# Designing a nanobody against a DUF126 domain-containing protein

The starting design was a 117-residue nanobody (VHH) that could not be placed on its target with any confidence. That target was a DUF126 domain-containing protein from Actinomycetota, possibly a single domain of it. Nothing here rests on measurement: all structures and effects were predicted.

Target sequence: MRGRCLHAGTAVGRVLVLSEPLSLWGGADAATGVITDERHPQCGELLGGRIVVMPGSRGSSSSASVLAEMLRAGVGPAGLVVPRADPILVIGALVAEELYGRGIPIVELADVSELRQNTSVRVTAVGEHAVIEEEA

Starting nanobody: QVQLQESGGGLVQAGGSLRLSCKASGITFSALFTTWYRQAPGKERELVALIWKGRPLYTVDSVKGRFTISRDNVQNTVYLEMNNLKPEDTAVYYCNAFFLAIMKEYWGQGTQVTVSS

The predicted pose of the binder on its target:
Amino acid sequence: MRGRCLHAGTAVGRVLVLSEPLSLWGGADAATGVITDERHPQCGELLGGRIVVMPGSRGSSSSASVLAEMLRAGVGPAGLVVPRADPILVIGALVAEELYGRGIPIVELADVSELRQNTSVRVTAVGEHAVIEEEA
Amino acid sequence: QVQLQESGGGLVQAGGSLRLSCKASGITFSALFTTWYRQAPGKERELVALIWKGRPLYTVDSVKGRFTISRDNVQNTVYLEMNNLKPEDTAVYYCNAFFLAIMKEYWGQGTQVTVSS
């Protein structure tokens, strides 16, 4: 699968497809990486170490700070895949890279339907391009 | 104690320009995510622009090319320069700052921008 690099990096992890948009501010716990929004279908699941497919965010700069803190604490996603560019997530990864050296790849992929739940994938985001490949 | 004070709003004709200021006291902007938000009547608050370490990192598509966020470390002030204003830019504009070390968010009181057609 080929997409656009929104934030550079390389990661391997199991796919977590979010069925609905998630605001990290108020919807995820920065200390644990747990989805805490009781209205979200995947409340209680862990973001940590996953390649998370997000259908969208809820425009709050505070979500960028929650992502950066999760990455600092070692409980954040290993990478992010979005169907449309999401500046809040990109800012969070950028801050984590700048402050802690813990940025992650973020990839725009127009058709996320080929990414299947719990499949192990490798994400490579370099320059303007990104590749997502299944891993055995 | 941290305080954010917005200024520079007002009434302007369509096509006009304004510069909003957000002055911080009790903390320096160099340590903060700083964001301009706006809220039009009856609408949800919208993220407009974001600056980190003196670099503009985000500007919402509806104002891209027209609005510019910047920071002056000497005056401890973040600006939003708004050009080619349109009636749909009418809103209360809020300065927001976020301090990562304590997960604390700070808001200004807001400044009204009204763009007449």
């Amino acid at each position: 699968m080929r997409g656009r690099c929104l934030h550079a990096g390389t990661a391997v992890g199991r796919v977590l497809v979010l069925s609905e948009p998630l605001s990290l501010w108020g919807g995820a716990d920065a200390a644990t990486g747990v989805i805490t929004d009781e209205r979200h279908p995947q409340c209680g699941e862990l973001l940590g170490g996953r390649i998370v497919v997000m259908p969208g965010s809820r425009g709050s700069s505070s979500s960028a700070s929650v992502l950066a803190e999760m990455l600092r604490a070692g409980v954040g996603p290993a990478g992010l895949v979005v169907p449309r560019a999401d500046p809040i997530l990109v800012i969070g990864a950028l801050v984590a890279e700048e402050l802690y050296g813990r940025g992650i790849p973020i990839v725009e992929l127009a058709d996320v339907s080929e990414l299947r739940q719990n499949t192990s994938v490798r994400v490579t985001a370099v320059g303007e391009h990104a590749v997502i490949e299944e891993e055995a | 104690q941290v305080q954010l004070q917005e200024s520079g709003g007002g009434l302007v004709q369509a096509g006009g320009s304004l510069r909003l200021s957000c002055k911080a006291s009790g903390i320096t902007f160099s340590a903060l995510f700083t964001t301009w938000y706006r809220q039009a009547p009856g609408k949800e608050r919208e993220l407009v622009a974001l600056i980190w370490k003196g670099r503009p990192l985000y500007t919402v598509d509806s104002v891209k090319g027209r609005f510019t966020i910047s920071r002056d470390n000497v005056q401890n002030t973040v600006y939003l320069e708004m050009n080619n204003l349109k009636p749909e830019d009418t809103a209360v504009y809020y300065c927001n700052a976020f301090f990562l070390a304590i997960m604390k968010e700070y808001w200004g009181q807001g400044t009204q921008v009204t763009v007449s057609s």

Residues are numbered sequentially along each chain, with no antibody numbering scheme. Each design was made from, and compared with, the best one so far, called the parent.

## 1. R55N and L100F

Were the binder to take on R55N in CDR2 and L100F in CDR3, the predicted result would be essentially no change in binding. One change removed a positive charge and the other added an aromatic ring, but the binder's placement stayed uncertain, so contacts offered no explanation. The starting design remained the parent.

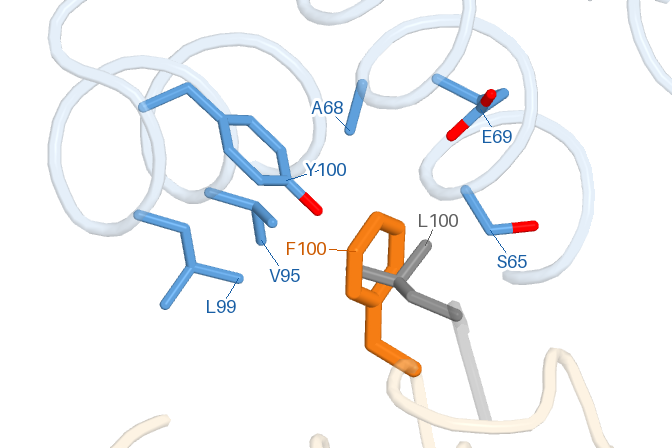
L100F near target Ser65, Ala68, Glu69, Val95, Leu99 and Tyr100, with the old side chain in gray, the new one in orange and the target's residues in blue. Only one of the repeated predictions is pictured each time, with dashes for its possible hydrogen bonds; the description keeps to bonds found in a majority of the models.

## 2. L57F

Carrying L57F in CDR2, the binder formed a stronger predicted interaction than the parent did. With Leu57 there had been no reliable pose, whereas Phe57 lay against the target's Pro87, Val90, Ile91 and Leu94. These form a hydrophobic patch along a helix, and a broad ring probably covered it well enough to settle the binder. This design became the parent.

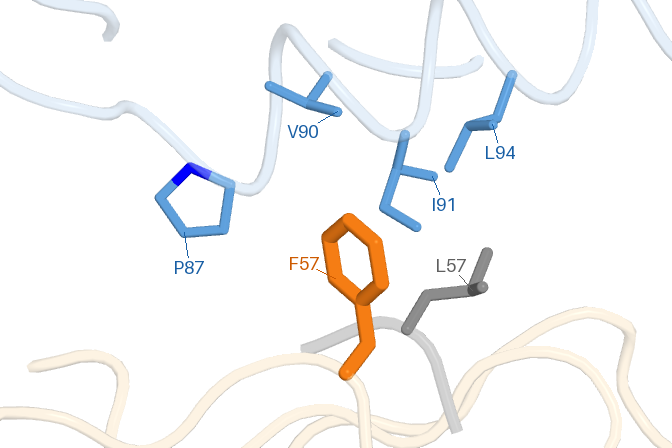
L57F beside target Pro87, Val90, Ile91 and Leu94.

## 3. K53R and F98N

With K53R in CDR2 and F98N in CDR3 applied, predicted binding was greatly enhanced. Arg53 kept the salt bridge that Lys53 had made to target Glu98, which also gained a salt bridge from binder Arg55 and a hydrogen bond from Trp52. Binder Phe98 had rested against target Ser65, while Asn98 hydrogen-bonded to Ser61, Ser62 and Ser65, a plausible match of an amide to a run of hydroxyls.

Binder Phe33 also reached target Ala64, although Leu100 left target Leu99 and Glu105 lost its bond to the backbone of target Ser62. Neither change could be credited alone, and both were carried forward.

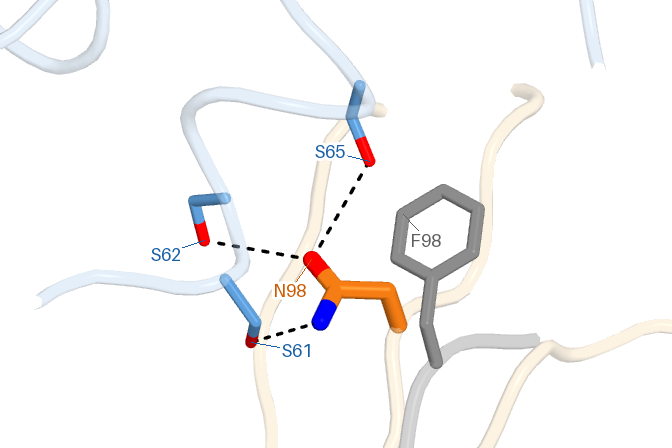
F98N beside target Ser61, Ser62 and Ser65.

## 4. L50T and N96E

Were the binder to adopt L50T in CDR2 and N96E in CDR3, the expected result would be a loss of binding. Leu50 had sat against target Ile91, which the shorter Thr50 only grazed. Glu96 kept the hydrogen bond from Asn96 to target Ser61 but added a charge.

Binder Leu47, Phe57 and Tyr58 gained nonpolar contacts, yet Trp52 lost target Ile91 and Leu94, and Phe33 lost Ala64. Either poorer hydrophobic cover or the new charge may have been responsible. The parent was kept.

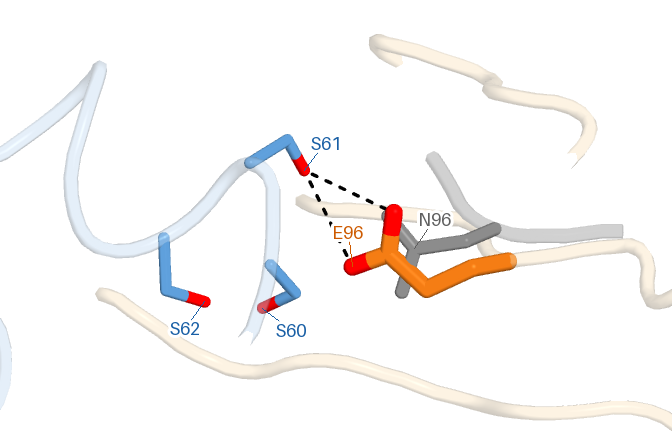
N96E beside target Ser60, Ser61 and Ser62.

## 5. W52L

Carrying W52L in CDR2, the binder was predicted to interact far more weakly than the parent. Trp52 had covered target Ile91, Leu94 and Val95 while hydrogen-bonding to Glu98. Leu52 touched Val95, Glu98 and Leu99, but left Ile91 and Leu94 and could not form that bond.

Among the accompanying shifts, binder Arg53 lost its salt bridge and Phe57 lost target Pro87. The indole seemed to support its neighbours as well as making its own contacts. The change was dropped.

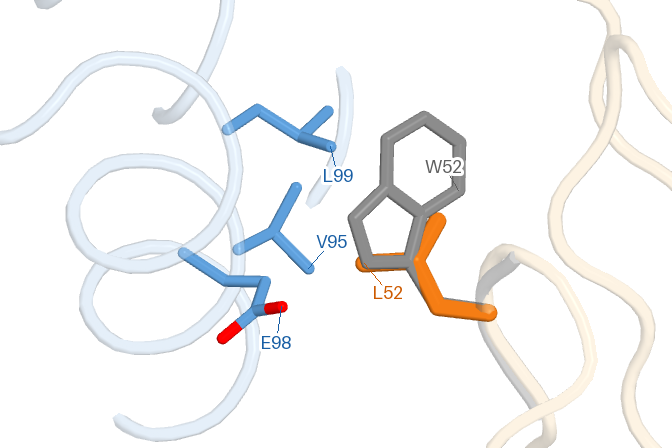
W52L beside target Val95, Glu98 and Leu99, with the old binder laid onto the new pose.

## 6. W52Y and N98L

With W52Y in CDR2 and N98L in CDR3 applied, modelled binding was sharply reduced. Tyr52 merely brushed target Glu98, giving up the tryptophan's hydrophobic contacts. Leu98 could not replace the asparagine's hydrogen bonds to the target serines and made no lasting contact.

Binder Phe57 also lost target Pro87 and Val90, and Met103 lost Ala30. Two parts of the interface were disturbed together, so the cost could not be apportioned. Neither change was kept.

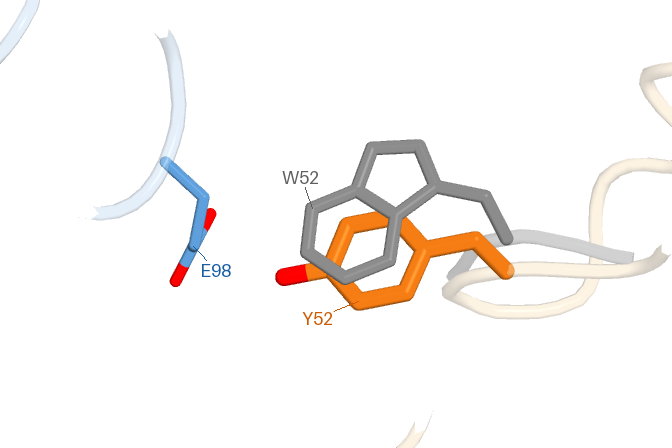
W52Y beside target Glu98, with the old binder laid onto the new pose.

## 7. N96Y

Were the binder to take on N96Y in CDR3, the computed result would be weaker binding. Asn96 had hydrogen-bonded to target Ser61. Tyr96 leaned on that residue instead and bonded to Ser62, including its backbone. Binder Tyr37 gained a bond to Ser61 as Asn98 lost one.

The new contacts did not account for the decline, though the bulky ring may have crowded the serines. The parent stood.

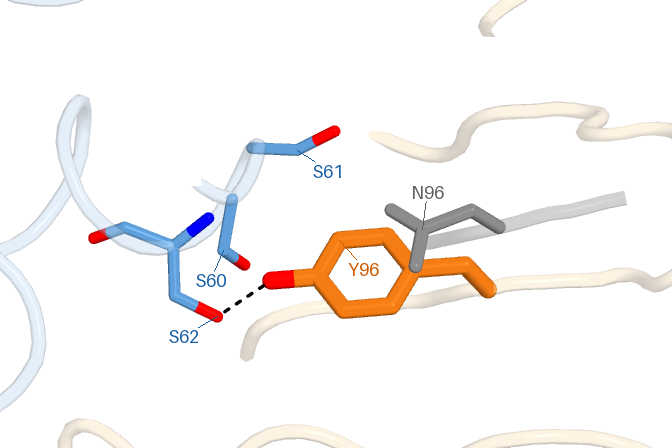
N96Y beside target Ser60, Ser61 and Ser62.

## 8. F57P and Y58F

Carrying F57P and Y58F in CDR2, the binder formed a weaker modelled interaction than the parent. Pro57 held none of the phenylalanine's contacts with target Pro87, Val90, Ile91 and Leu94, while Phe58 stayed against Pro87 as Tyr58 had. Binder Trp52 lost target Leu94, and new contacts from Tyr37, Leu50 and Asn98 did not compensate.

Uncovering the hydrophobic patch was the likely cause, perhaps together with proline's constraint on the backbone. Both changes were discarded.

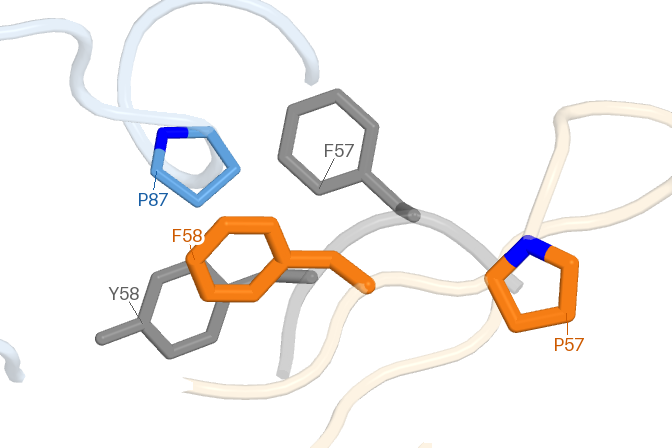
F57P and Y58F near target Pro87, with the old binder laid onto the new pose.

## 9. Y58F

With Y58F alone applied, binding was predicted to be maintained. Either ring rested on target Pro87, so the tyrosine hydroxyl appeared dispensable. This pointed to F57P as the source of the loss in design 8. The parent kept Tyr58.

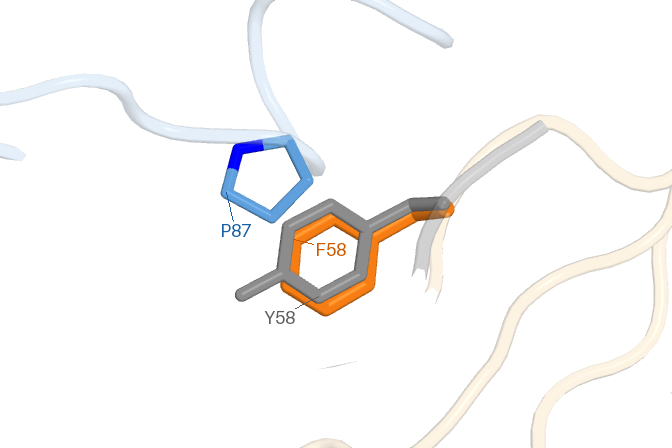
Y58F beside target Pro87.

## 10. F33S

Were the binder to acquire F33S in CDR1, the predicted result would be a large loss of binding. Phe33 had touched target Ser61, Ala64 and Ile91, linking the serine-rich stretch to the hydrophobic helix. With Ser33, the binder could no longer be placed reliably. A small polar side chain probably left the space between those surfaces unfilled. Phe33 was retained.

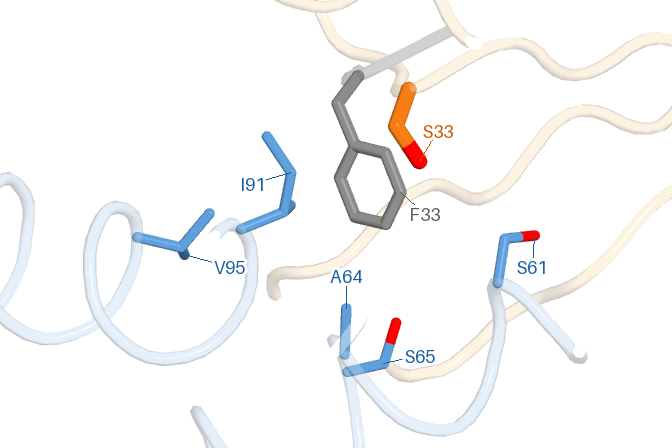
F33S near target Ser61, Ala64, Ser65, Ile91 and Val95.

## 11. M103L

Carrying M103L in CDR3, the binder formed a predicted interaction that roughly matched the parent's. Met103 had reached target Ala30, Ser65, Val66 and Glu69, while the shorter, branched Leu103 kept only Ser65 and Glu69. The methionine's extra reach apparently added little. The parent was unchanged.

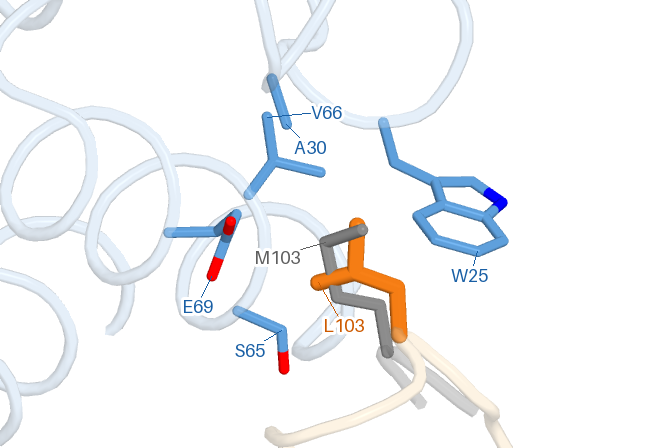
M103L near target Trp25, Ala30, Ser65, Val66 and Glu69.

## 12. W52F

With W52F in CDR2 applied, computed binding was reduced. Phe52 touched target Val95 and Glu98, but lost Ile91, Leu94 and the hydrogen bond to Glu98. Binder Phe57 slipped off target Pro87 and Val90, and Met103 off Ala30, while Thr35 and Tyr37 gained contacts with the serines.

The loss was smaller than with leucine, suggesting that a single ring supplied only part of what the indole did. Trp52 stayed.

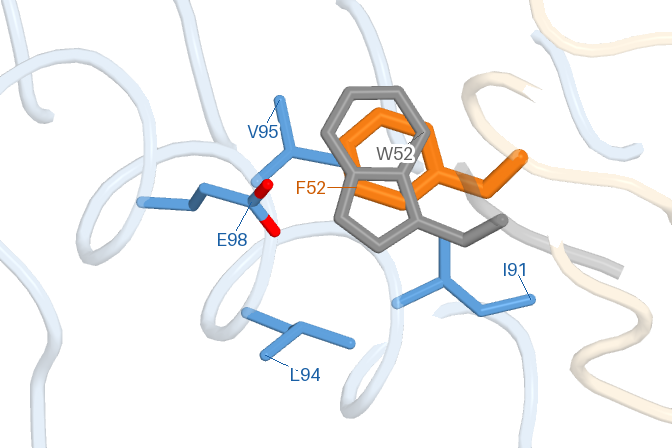
W52F near target Ile91, Leu94, Val95 and Glu98.

## 13. N96L

Were the binder to take on N96L in CDR3, no real change in binding would be expected. Leu96 gave up the hydrogen bond to target Ser61 and only skimmed Ser60 and Ser61. Binder Thr35 bonded to Ser61 instead, Tyr37 met Ser60 and Glu105 met Trp25, while Trp52 lost Leu94 and Asn98 lost its bond to Ser65.

The Asn96 bond thus seemed replaceable. Leucine is close to asparagine in size, which fitted the idea that bulk had hurt Tyr96. The parent was kept.

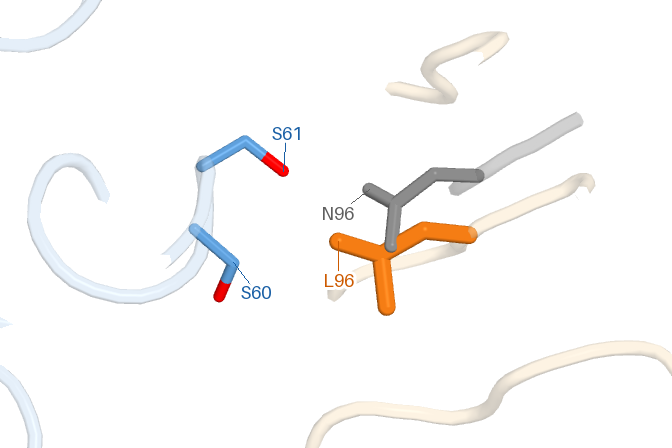
N96L beside target Ser60 and Ser61.

## 14. L100V

Carrying L100V in CDR3, the binder formed a much stronger predicted interaction than the parent. Leu100 had contacted target Ser65 and Val95; Val100 kept both and added Leu99. The compact, beta-branched side chain may have let the loop sit more snugly against the two helices.

Binder Asn98 lost its hydrogen bonds to target Ser62 and Ser65, so those were apparently not essential. This design became the parent.

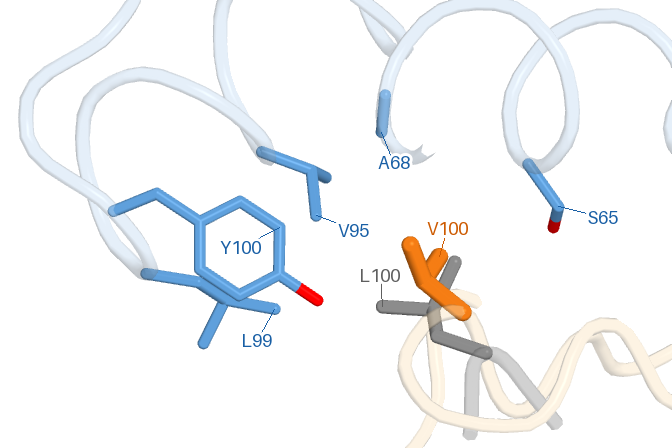
L100V near target Ser65, Ala68, Val95, Leu99 and Tyr100.

## 15. F33L and L50M

With F33L in CDR1 and L50M in CDR2 applied, modelled binding was maintained. Leu33 kept target Ile91 but not the phenylalanine's contacts with Ser61 and Ala64, and Met50 met Ile91 as Leu50 had. Binder Tyr37 and Asn98 gained hydrogen bonds to the serines, while Glu105 lost one, Asn98 fitted less closely against Ser61 and Trp52 left Leu94.

Set against F33S, this suggested that position 33 needed hydrophobic bulk more than a ring, at least alongside Met50. The changes were not carried forward.

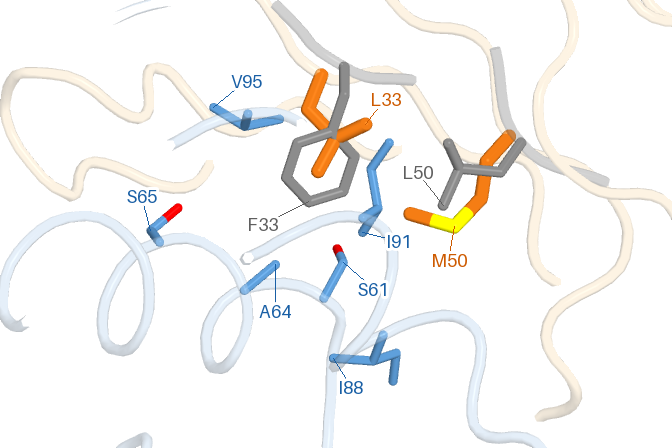
F33L and L50M near target Ser61, Ala64, Ser65, Ile88, Ile91 and Val95.

## 16. W52L

Were the binder to take on W52L, now alongside Val100, the predicted result would be a severe loss of binding. In this parent, Trp52 spanned target Ile91, Leu94, Val95 and Leu99 and hydrogen-bonded to Glu98. Leu52 only touched Val95 and Glu98.

Binder Phe33 lost target Ala64, Phe57 lost Pro87 and Glu105 lost its bond to Ser61. New contacts from Phe33 and Arg53 did not make up for this, and Val100 had evidently not eased the need for the indole. The change was dropped.

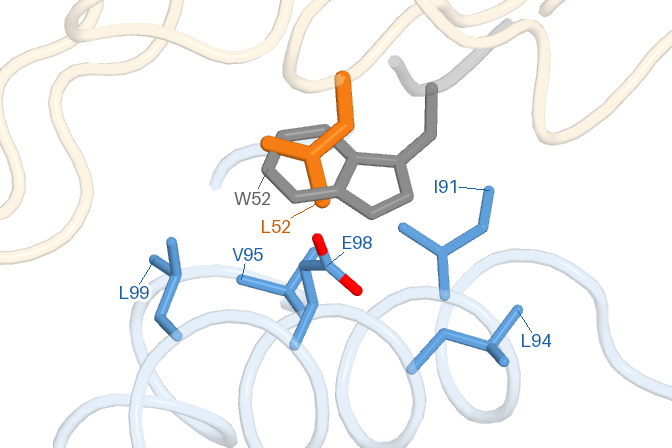
W52L near target Ile91, Leu94, Val95, Glu98 and Leu99.

## The final design

Design 14 was the best overall, carrying K53R, L57F, F98N and L100V. It had a confidently modelled interface and far better predicted binding than the start.

Final nanobody: QVQLQESGGGLVQAGGSLRLSCKASGITFSALFTTWYRQAPGKERELVALIWRGRPFYTVDSVKGRFTISRDNVQNTVYLEMNNLKPEDTAVYYCNANFVAIMKEYWGQGTQVTVSS

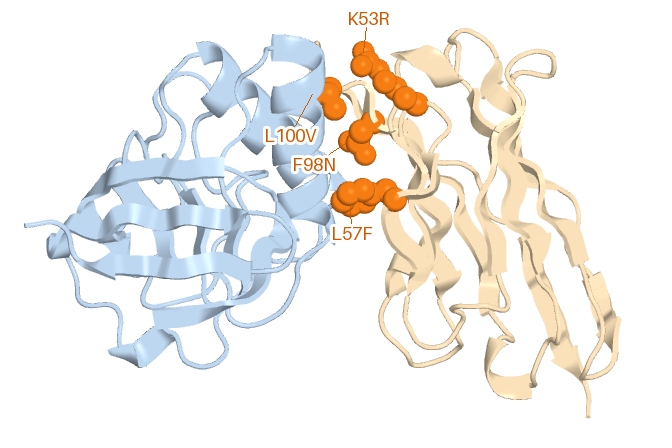
The whole final complex, with the target in pale blue, the binder in pale orange and side chains that differ from the start as orange spheres.

## What this target wants from a binder

The predictions favored broad hydrophobic cover of the target helix from Pro87 to Leu99. On the binder, that meant tryptophan at 52, phenylalanine at 57, a sizeable nonpolar residue at 33 and compact valine at 100. Leu47 and Leu50 added contacts with target Ile88 and Ile91. Tyrosine or phenylalanine served at binder position 58, and methionine or leucine at 103.

The favored design also had polar partners on either side. Binder Arg53, Arg55 and Trp52 engaged target Glu98, while Asn96, Asn98 and Glu105 bonded to target Ser61, with Glu105 also reaching Ser62. Arg53 and Asn98 were supported only as a pair, and individual bonds to the serines appeared exchangeable.

The predictions argued against replacing binder Trp52, even with another aromatic, and against serine at 33, proline at 57 or tyrosine at 96. L50T with N96E, and W52Y with N98L, were disfavored as pairs. Extra hydrogen bonds did not guarantee better predicted binding, and well-fitted nonpolar side chains appeared the more dependable guide.